# A helical minibinder against a bacterial acyl carrier protein

The starting design was an 88-residue helical minibinder that rested its first and third helices against a bacterial acyl carrier protein.

Target: MIFEKLAALLAEQFSVDVDSITMDTTFEDLNADSLDIVELTMALEEEFGLEEMEDEDLSGIATVADLVRYLKSKLDD

Starting design: SEEERARIEALADLYRRMRRTLRRARRAARAGSPRYRDDLEEFVFLFEQAEELRDIRVDSPKQRRRQRFHERVAELLEELRARLAESA

A model of the two together, with the target as the first chain:
């Protein structure tokens, strides 16, 4: 569930094939810049109904797997 | 380029600050504090700075997505103002 929604958002934002996205995919693989991360943060807040994602929380996130763990943590709270 | 990277970083920082300001405004409104109005004014000021700094070209898909993102931030501000006014 979380991974599928996340992969769709990443595919749309970075214009890549959704099937190319795996748990090991990195923001570096996607050529993400700092503004891409802010844009993604807002898209995630809207998709998952979160209001308090911190950009600093994402600074330690390198992979899709890291992001999935982060989202699970926020949704359990 | 290094200049473009610096501009992107400055824009990212402005949008991060706008997000934090909106959160403060929401918390202040829930607490019944009138300072949420000052927070919203700060948001507008930050938004205006982002307007001056952003790339207005829409020649690529990435540039068009960024244009839409900026427009959505403006819409979020207006939606939040309306919701906060209803809660007051």
């Amino acid at each position: 569930m979380i991974f599928e929604k996340l992969a769709a958002l990443l595919a749309e934002q970075f214009s890549v094939d959704v099937d190319s996205i795996t748990m090991d995919t990195t923001f570096e693989d996607l050529n993400a810049d700092s503004l891409d991360i802010v844009e993604l943060t807002m898209a995630l807040e809207e998709e998952f109904g979160l209001e308090e994602m911190e950009d600093e929380d994402l600074s330690g996130i390198a992979t899709v797997a890291d992001l999935v763990r982060y989202l699970k943590s926020k949704l359990d709270d | 380029s290094e200049e473009e990277r610096a501009r992107i970083e400055a824009l990212a920082d402005l949008y991060r600050r706008m997000r934090r300001t909106l959160r403060r405004a929401r918390r202040a409104a829930r607490a019944g504090s009138p300072r949420y109005r000052d927070d919203l004014e700060e948001f507008v000021f930050l938004f205006e700075q982002a307007e001056e700094l952003r790339d207005i070209r829409v020649d690529s898909p990435k540039q068009r997505r960024r244009q839409r993102f900026h427009e959505r931030v403006a819409e979020l501000l207006e939606e939040l103002r309306a919701r906060l006014a209803e809660s007051a």

Binder I8, L11 and Y15 gathered around target L35, while binder F69 and V73 lay against target M42. Around these nonpolar contacts, the binder's arginines and a lysine paired with the target's many acidic side chains.

All structures and binding effects described here came from computation, and nothing was tested at the bench. Each mutant was compared with the parent sequence, meaning the best design up to that point.

## The acidic rim around target E45 and E46

The first mutant was R26F+R72Y. Binder R26 had no steady target contact, and R72 formed a salt bridge with target E46. The mutant was inferior by the score. F26 found no partner, and Y72 hydrogen-bonded to target E46. Trading a charge pair for a neutral hydrogen bond may have been costly, though neither substitution was tested alone.

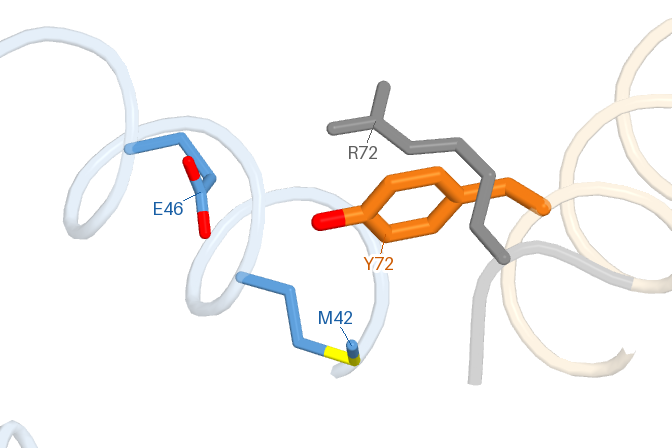
R72Y beside target M42 and E46, with the old side chain in gray, the new one in orange and target residues in blue. Each close-up shows one of several predicted models, with close polar atoms joined by dashes; only those that persist from model to model count as bonds in the text.

A12L+R19H changed an alanine lying against target S34 and an arginine that bridged to target E45 and D55 and hydrogen-bonded to the backbone of M53. This pair was expected to reduce affinity. L12 touched target S34 and L35, but binder I8 lost its hold on D33 and L35. H19 contacted target M42 and hydrogen-bonded to E45, apparently too short and too weakly charged to maintain the arginine's network.

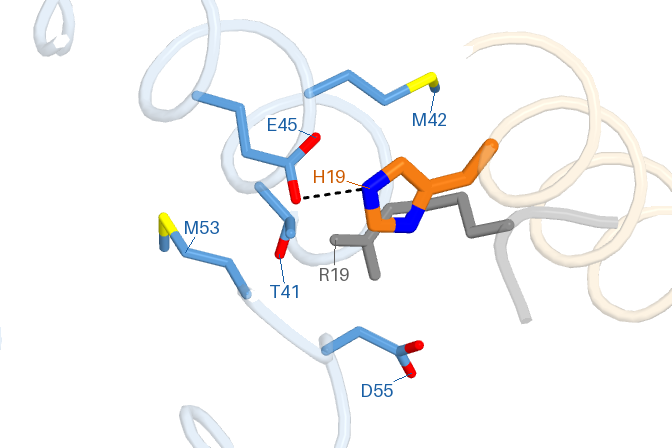
R19H with target T41, M42, E45, M53 and D55.

## Target L35 and its acidic neighbors

R65M+R66H replaced two arginines on helix 3. R65 had contacted target Q13, including its backbone, while R66 paired with target D33, D36 and E39 and rested on L35. Predicted affinity fell sharply. The mutant could not be placed reliably on the target, plausibly because two positive charges had been removed beside an acidic cluster.

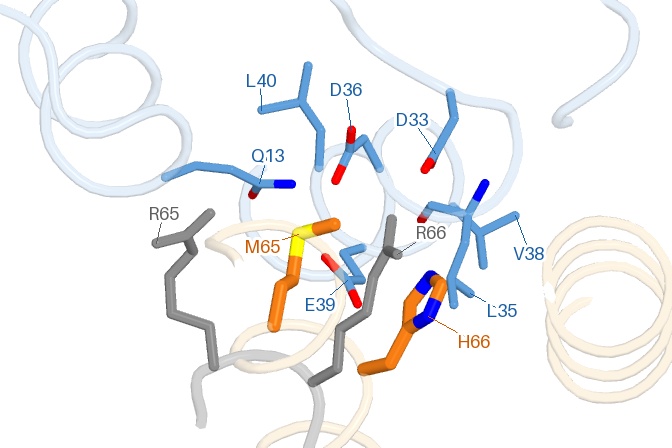
R65M+R66H laid onto the parent's pose, near target Q13, D33, L35, D36 and E39.

In I8R+R23M, the original isoleucine touched target D33 and L35, and the arginine touched target E52, the M53 backbone and E54. The score placed this mutant far below the parent sequence. No trustworthy pose emerged, so the loss could not be traced to either site.

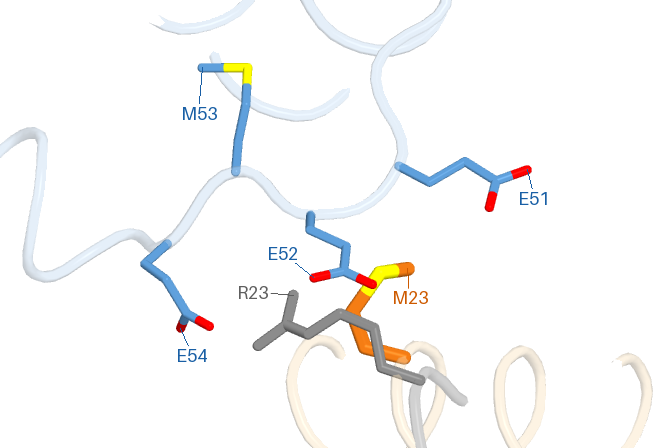
R23M laid onto the parent's pose, beside target E51, E52, M53 and E54.

I8T+R66L altered two binder residues that both contacted target D33 and L35. A large reduction in affinity was expected, and the binding arrangement was again uncertain. Leucine cannot supply the salt bridges of R66, which was a possible cause, although the threonine's share was unresolved.

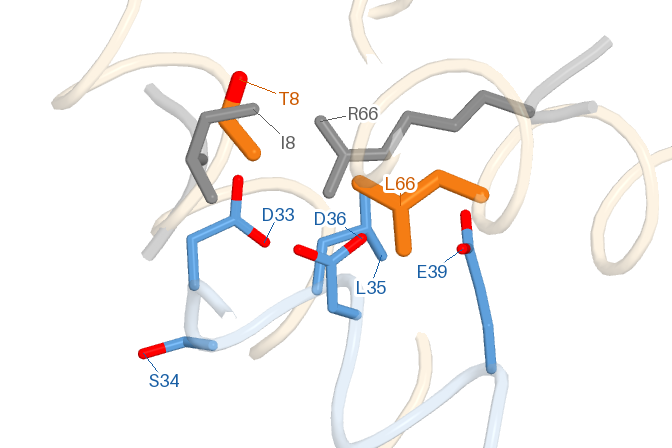
R66L+I8T laid onto the parent's pose, around target D33, S34, L35, D36 and E39.

## The E51–E54 loop and the surface around target E39

R23Y+F69K changed the arginine facing the target's E52–E54 stretch and the phenylalanine lying across target E39 and M42. The result was inferior by the score. Y23 lay against target E51 and E52 and hydrogen-bonded to E51, while K69 kept only the E39 contact. Losing the ring's nonpolar contact with M42 may have outweighed anything the tyrosine added.

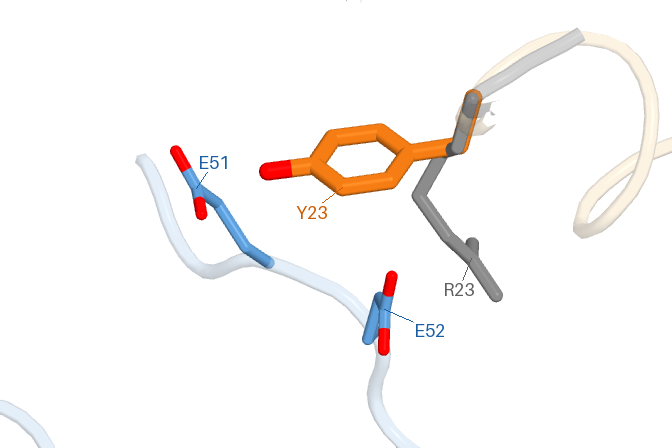
R23Y near target E51 and E52, with the old binder laid onto the new pose.

R66Y was a single substitution of the arginine linking target D33, D36 and E39. It was expected to reduce affinity greatly, and it yielded no dependable pose. This isolated the importance of position 66: a neutral ring evidently could not replace a positive group shared among several carboxylates.

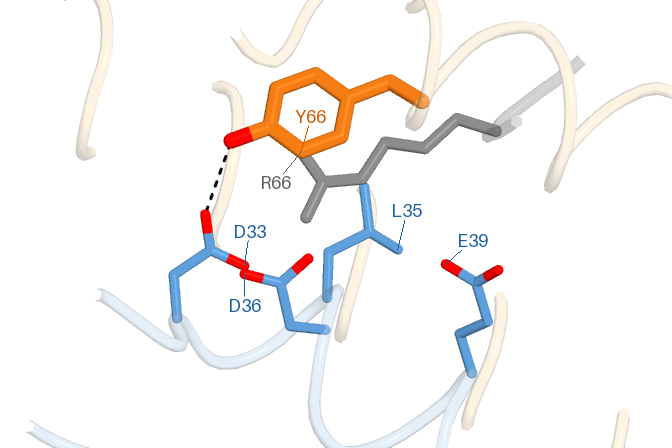
R66Y with target D33, L35, D36 and E39.

R23L, also made alone, removed the arginine that contacted target E52, M53 and E54. Predicted affinity was essentially unchanged. L23 only grazed target E52, which suggested that the arginine's polar contacts gave little net benefit. An exposed salt bridge often contributes little because water competes for both partners.

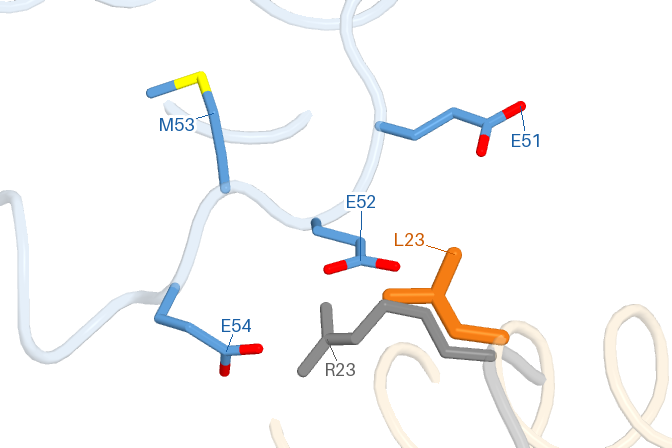
R23L beside target E51, E52, M53 and E54.

## Target D55, S34 and Q13

R16E+Y36F combined a change to the arginine that touched target V38 and paired with D55 with a change to a helix 2 tyrosine lacking steady target contact. The mutant was expected to reduce affinity. F36 stayed clear of the target, while E16 put a negative charge near target D55, making repulsion the likeliest explanation. Binder R26 also replaced R72 as the salt-bridge partner of target E46.

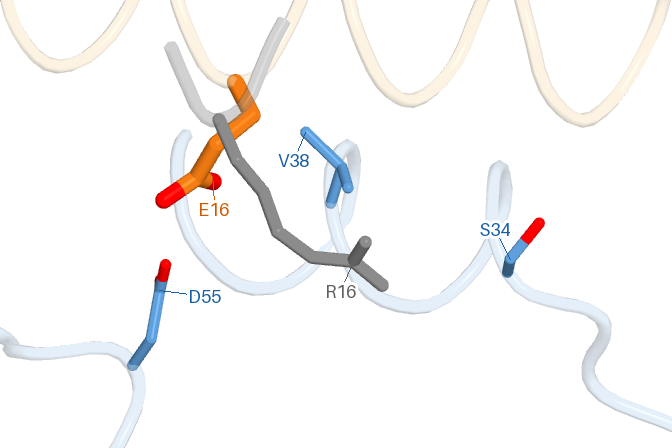
R16E with target S34, V38 and D55.

A12W+R65H replaced the alanine against target S34 and the arginine against target Q13. By the score it was far inferior, and its placement was unreliable. Tryptophan may have been too large for the alanine's space, or histidine may have failed to hold Q13.

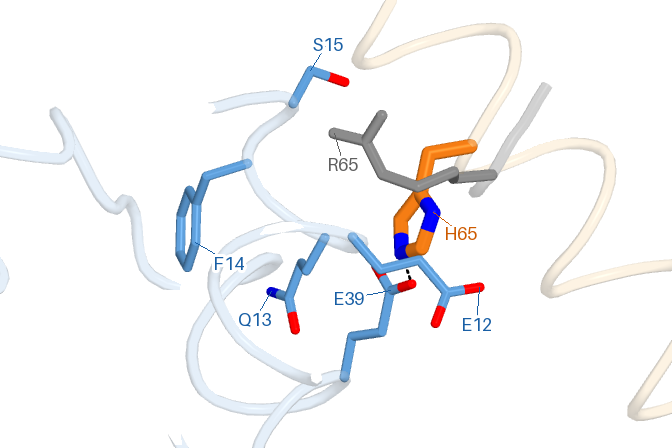
R65H near target E12, Q13, F14, S15 and E39.

## The patch around target D33

I8H+R66H put histidines in place of two residues that had contacted target D33 and L35, one of them also bridging to D36 and E39. Affinity was expected to decline. H8 merely brushed target D33 and S34. H66 touched L35 and hydrogen-bonded to D33 but made no salt bridges, and binder K62 and R72 lost theirs to target D36 and E46. The thinner charge network probably contributed.

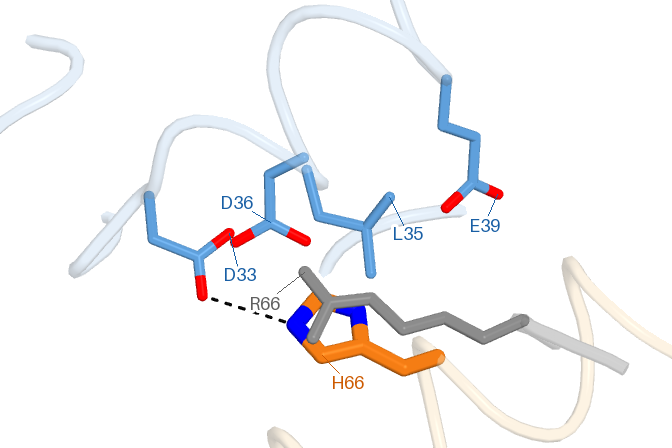
R66H with target D33, L35, D36 and E39.

I8T+E9D shortened the isoleucine on target D33 and L35 and the glutamate hydrogen-bonded to target S34. This mutant was superior by the score and became the parent sequence. T8 touched only D33, and D9 kept the bond to S34. The contacts did not explain the gain, and neither substitution could be credited alone. The tolerance of T8 here did suggest that R66L had caused the earlier loss with I8T+R66L.

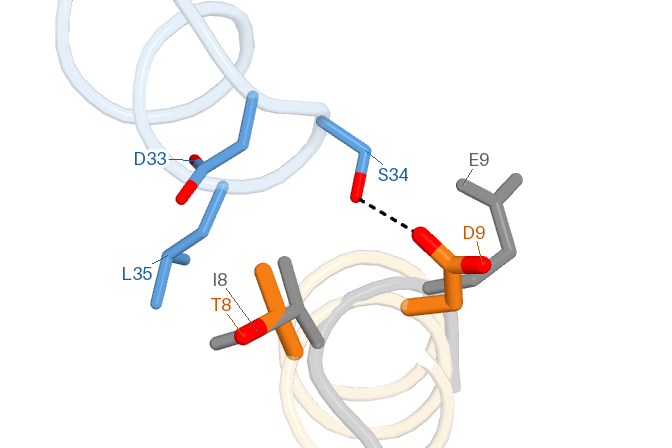
I8T+E9D beside target D33, S34 and L35.

## Helix 1 along the target's E45–D55 stretch

R23W replaced an arginine that, in the new parent sequence, touched target E52 and paired with E54. It was expected to enhance affinity and was carried forward. W23 lay against target E45, E51 and E52 and hydrogen-bonded to E45, while binder R19 gained contact with target M42. The broad indole probably covered the glutamates' nonpolar stems as leucine could not, while also offering a hydrogen-bond donor.

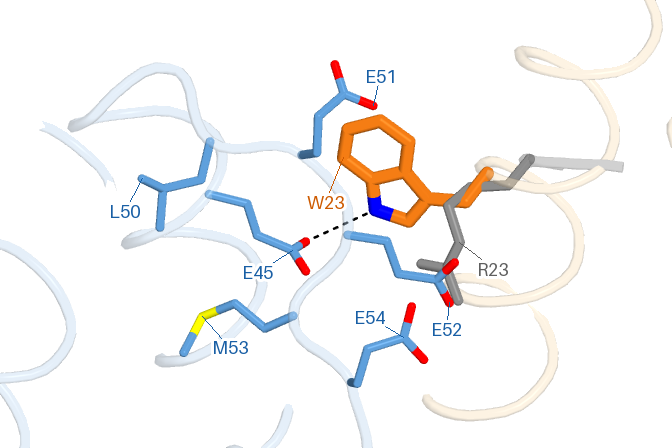
R23W with target E45, L50, E51, E52, M53 and E54.

L11V+R30K changed a leucine on target L35 and an arginine paired with target E51. The score rated it inferior to the parent sequence. V11 still touched L35, but K30 had no steady partner. The lost salt bridge, a looser fit from the smaller valine, or both could have been responsible.

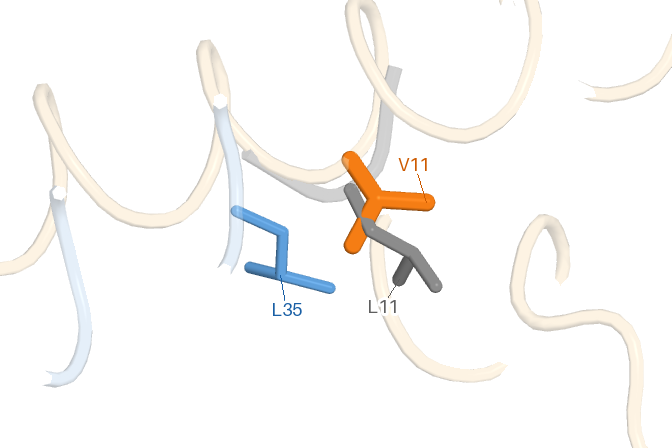
L11V beside target L35.

R20K+L40V changed an arginine that by then only skimmed target E52 and a helix 2 leucine with no steady target contact. An enhancement of affinity was expected, and both substitutions entered the parent sequence. K20 formed a salt bridge with target D55, and binder R19 gained packing against target E45. The new charge pair was a plausible cause, though V40, still clear of the target, might have acted through the binder's fold.

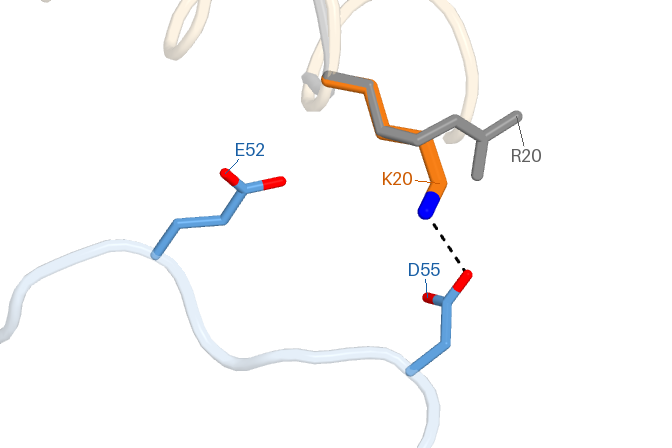
R20K with target E52 and D55.

## Helix 3 over target M42

F69W enlarged the ring resting on target E39 and M42. It proved inferior by the score. W69 kept both contacts and reached target A43, while binder K62 and R65 gained salt bridges to target D36 and E39. These additions did not account for the decline; the larger ring may simply have fitted less comfortably.

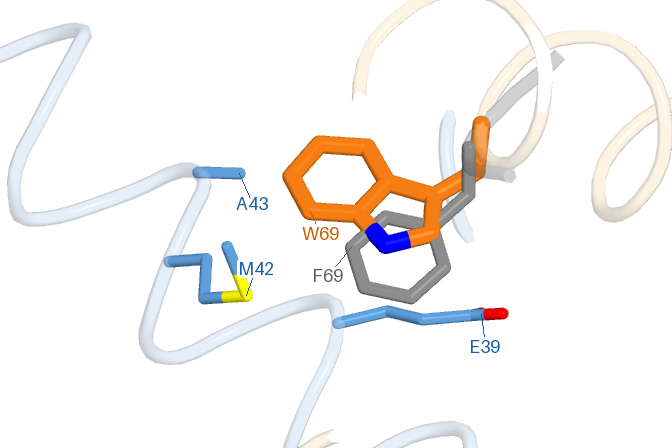
F69W with target E39, M42 and A43.

## The whole interface

The best design carried I8T+E9D+R20K+R23W+L40V. It was far superior to the starting design by the score, and its interface was predicted with confidence.

Final design: SEEERARTDALADLYRRMRKTLWRARRAARAGSPRYRDDVEEFVFLFEQAEELRDIRVDSPKQRRRQRFHERVAELLEELRARLAESA

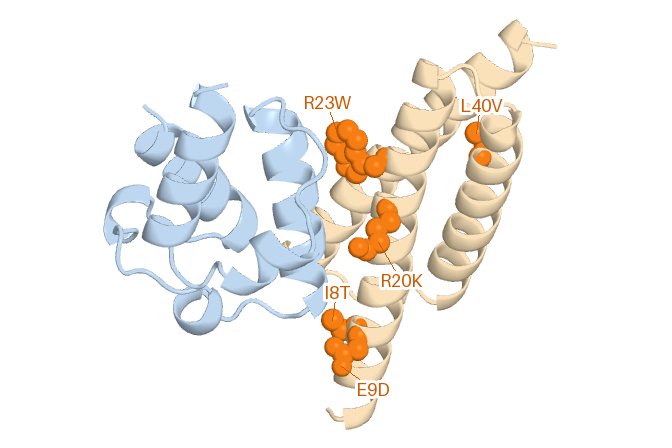
The final complex, with the target in pale blue, the binder in pale orange and side chains that differ from the start as orange spheres.

The predictions favored a binder that covered target L35 and M42 with nonpolar groups and met the surrounding acids with well-placed positive charges. The clearest preferences were arginine at binder position 66 for target D33, D36 and E39, tryptophan at 23 for target E45, E51 and E52, and phenylalanine at 69 for target M42.

Paired substitutions gave weaker support for T8 and D9 near target D33 and S34, L11 and a small residue at 12 near target L35, K20 facing target D55, and arginines at binder positions 16, 19, 30, 65 and 72. The predictions argued against a neutral residue at 66, a negative charge facing target D55, and lysine or a larger ring at 69.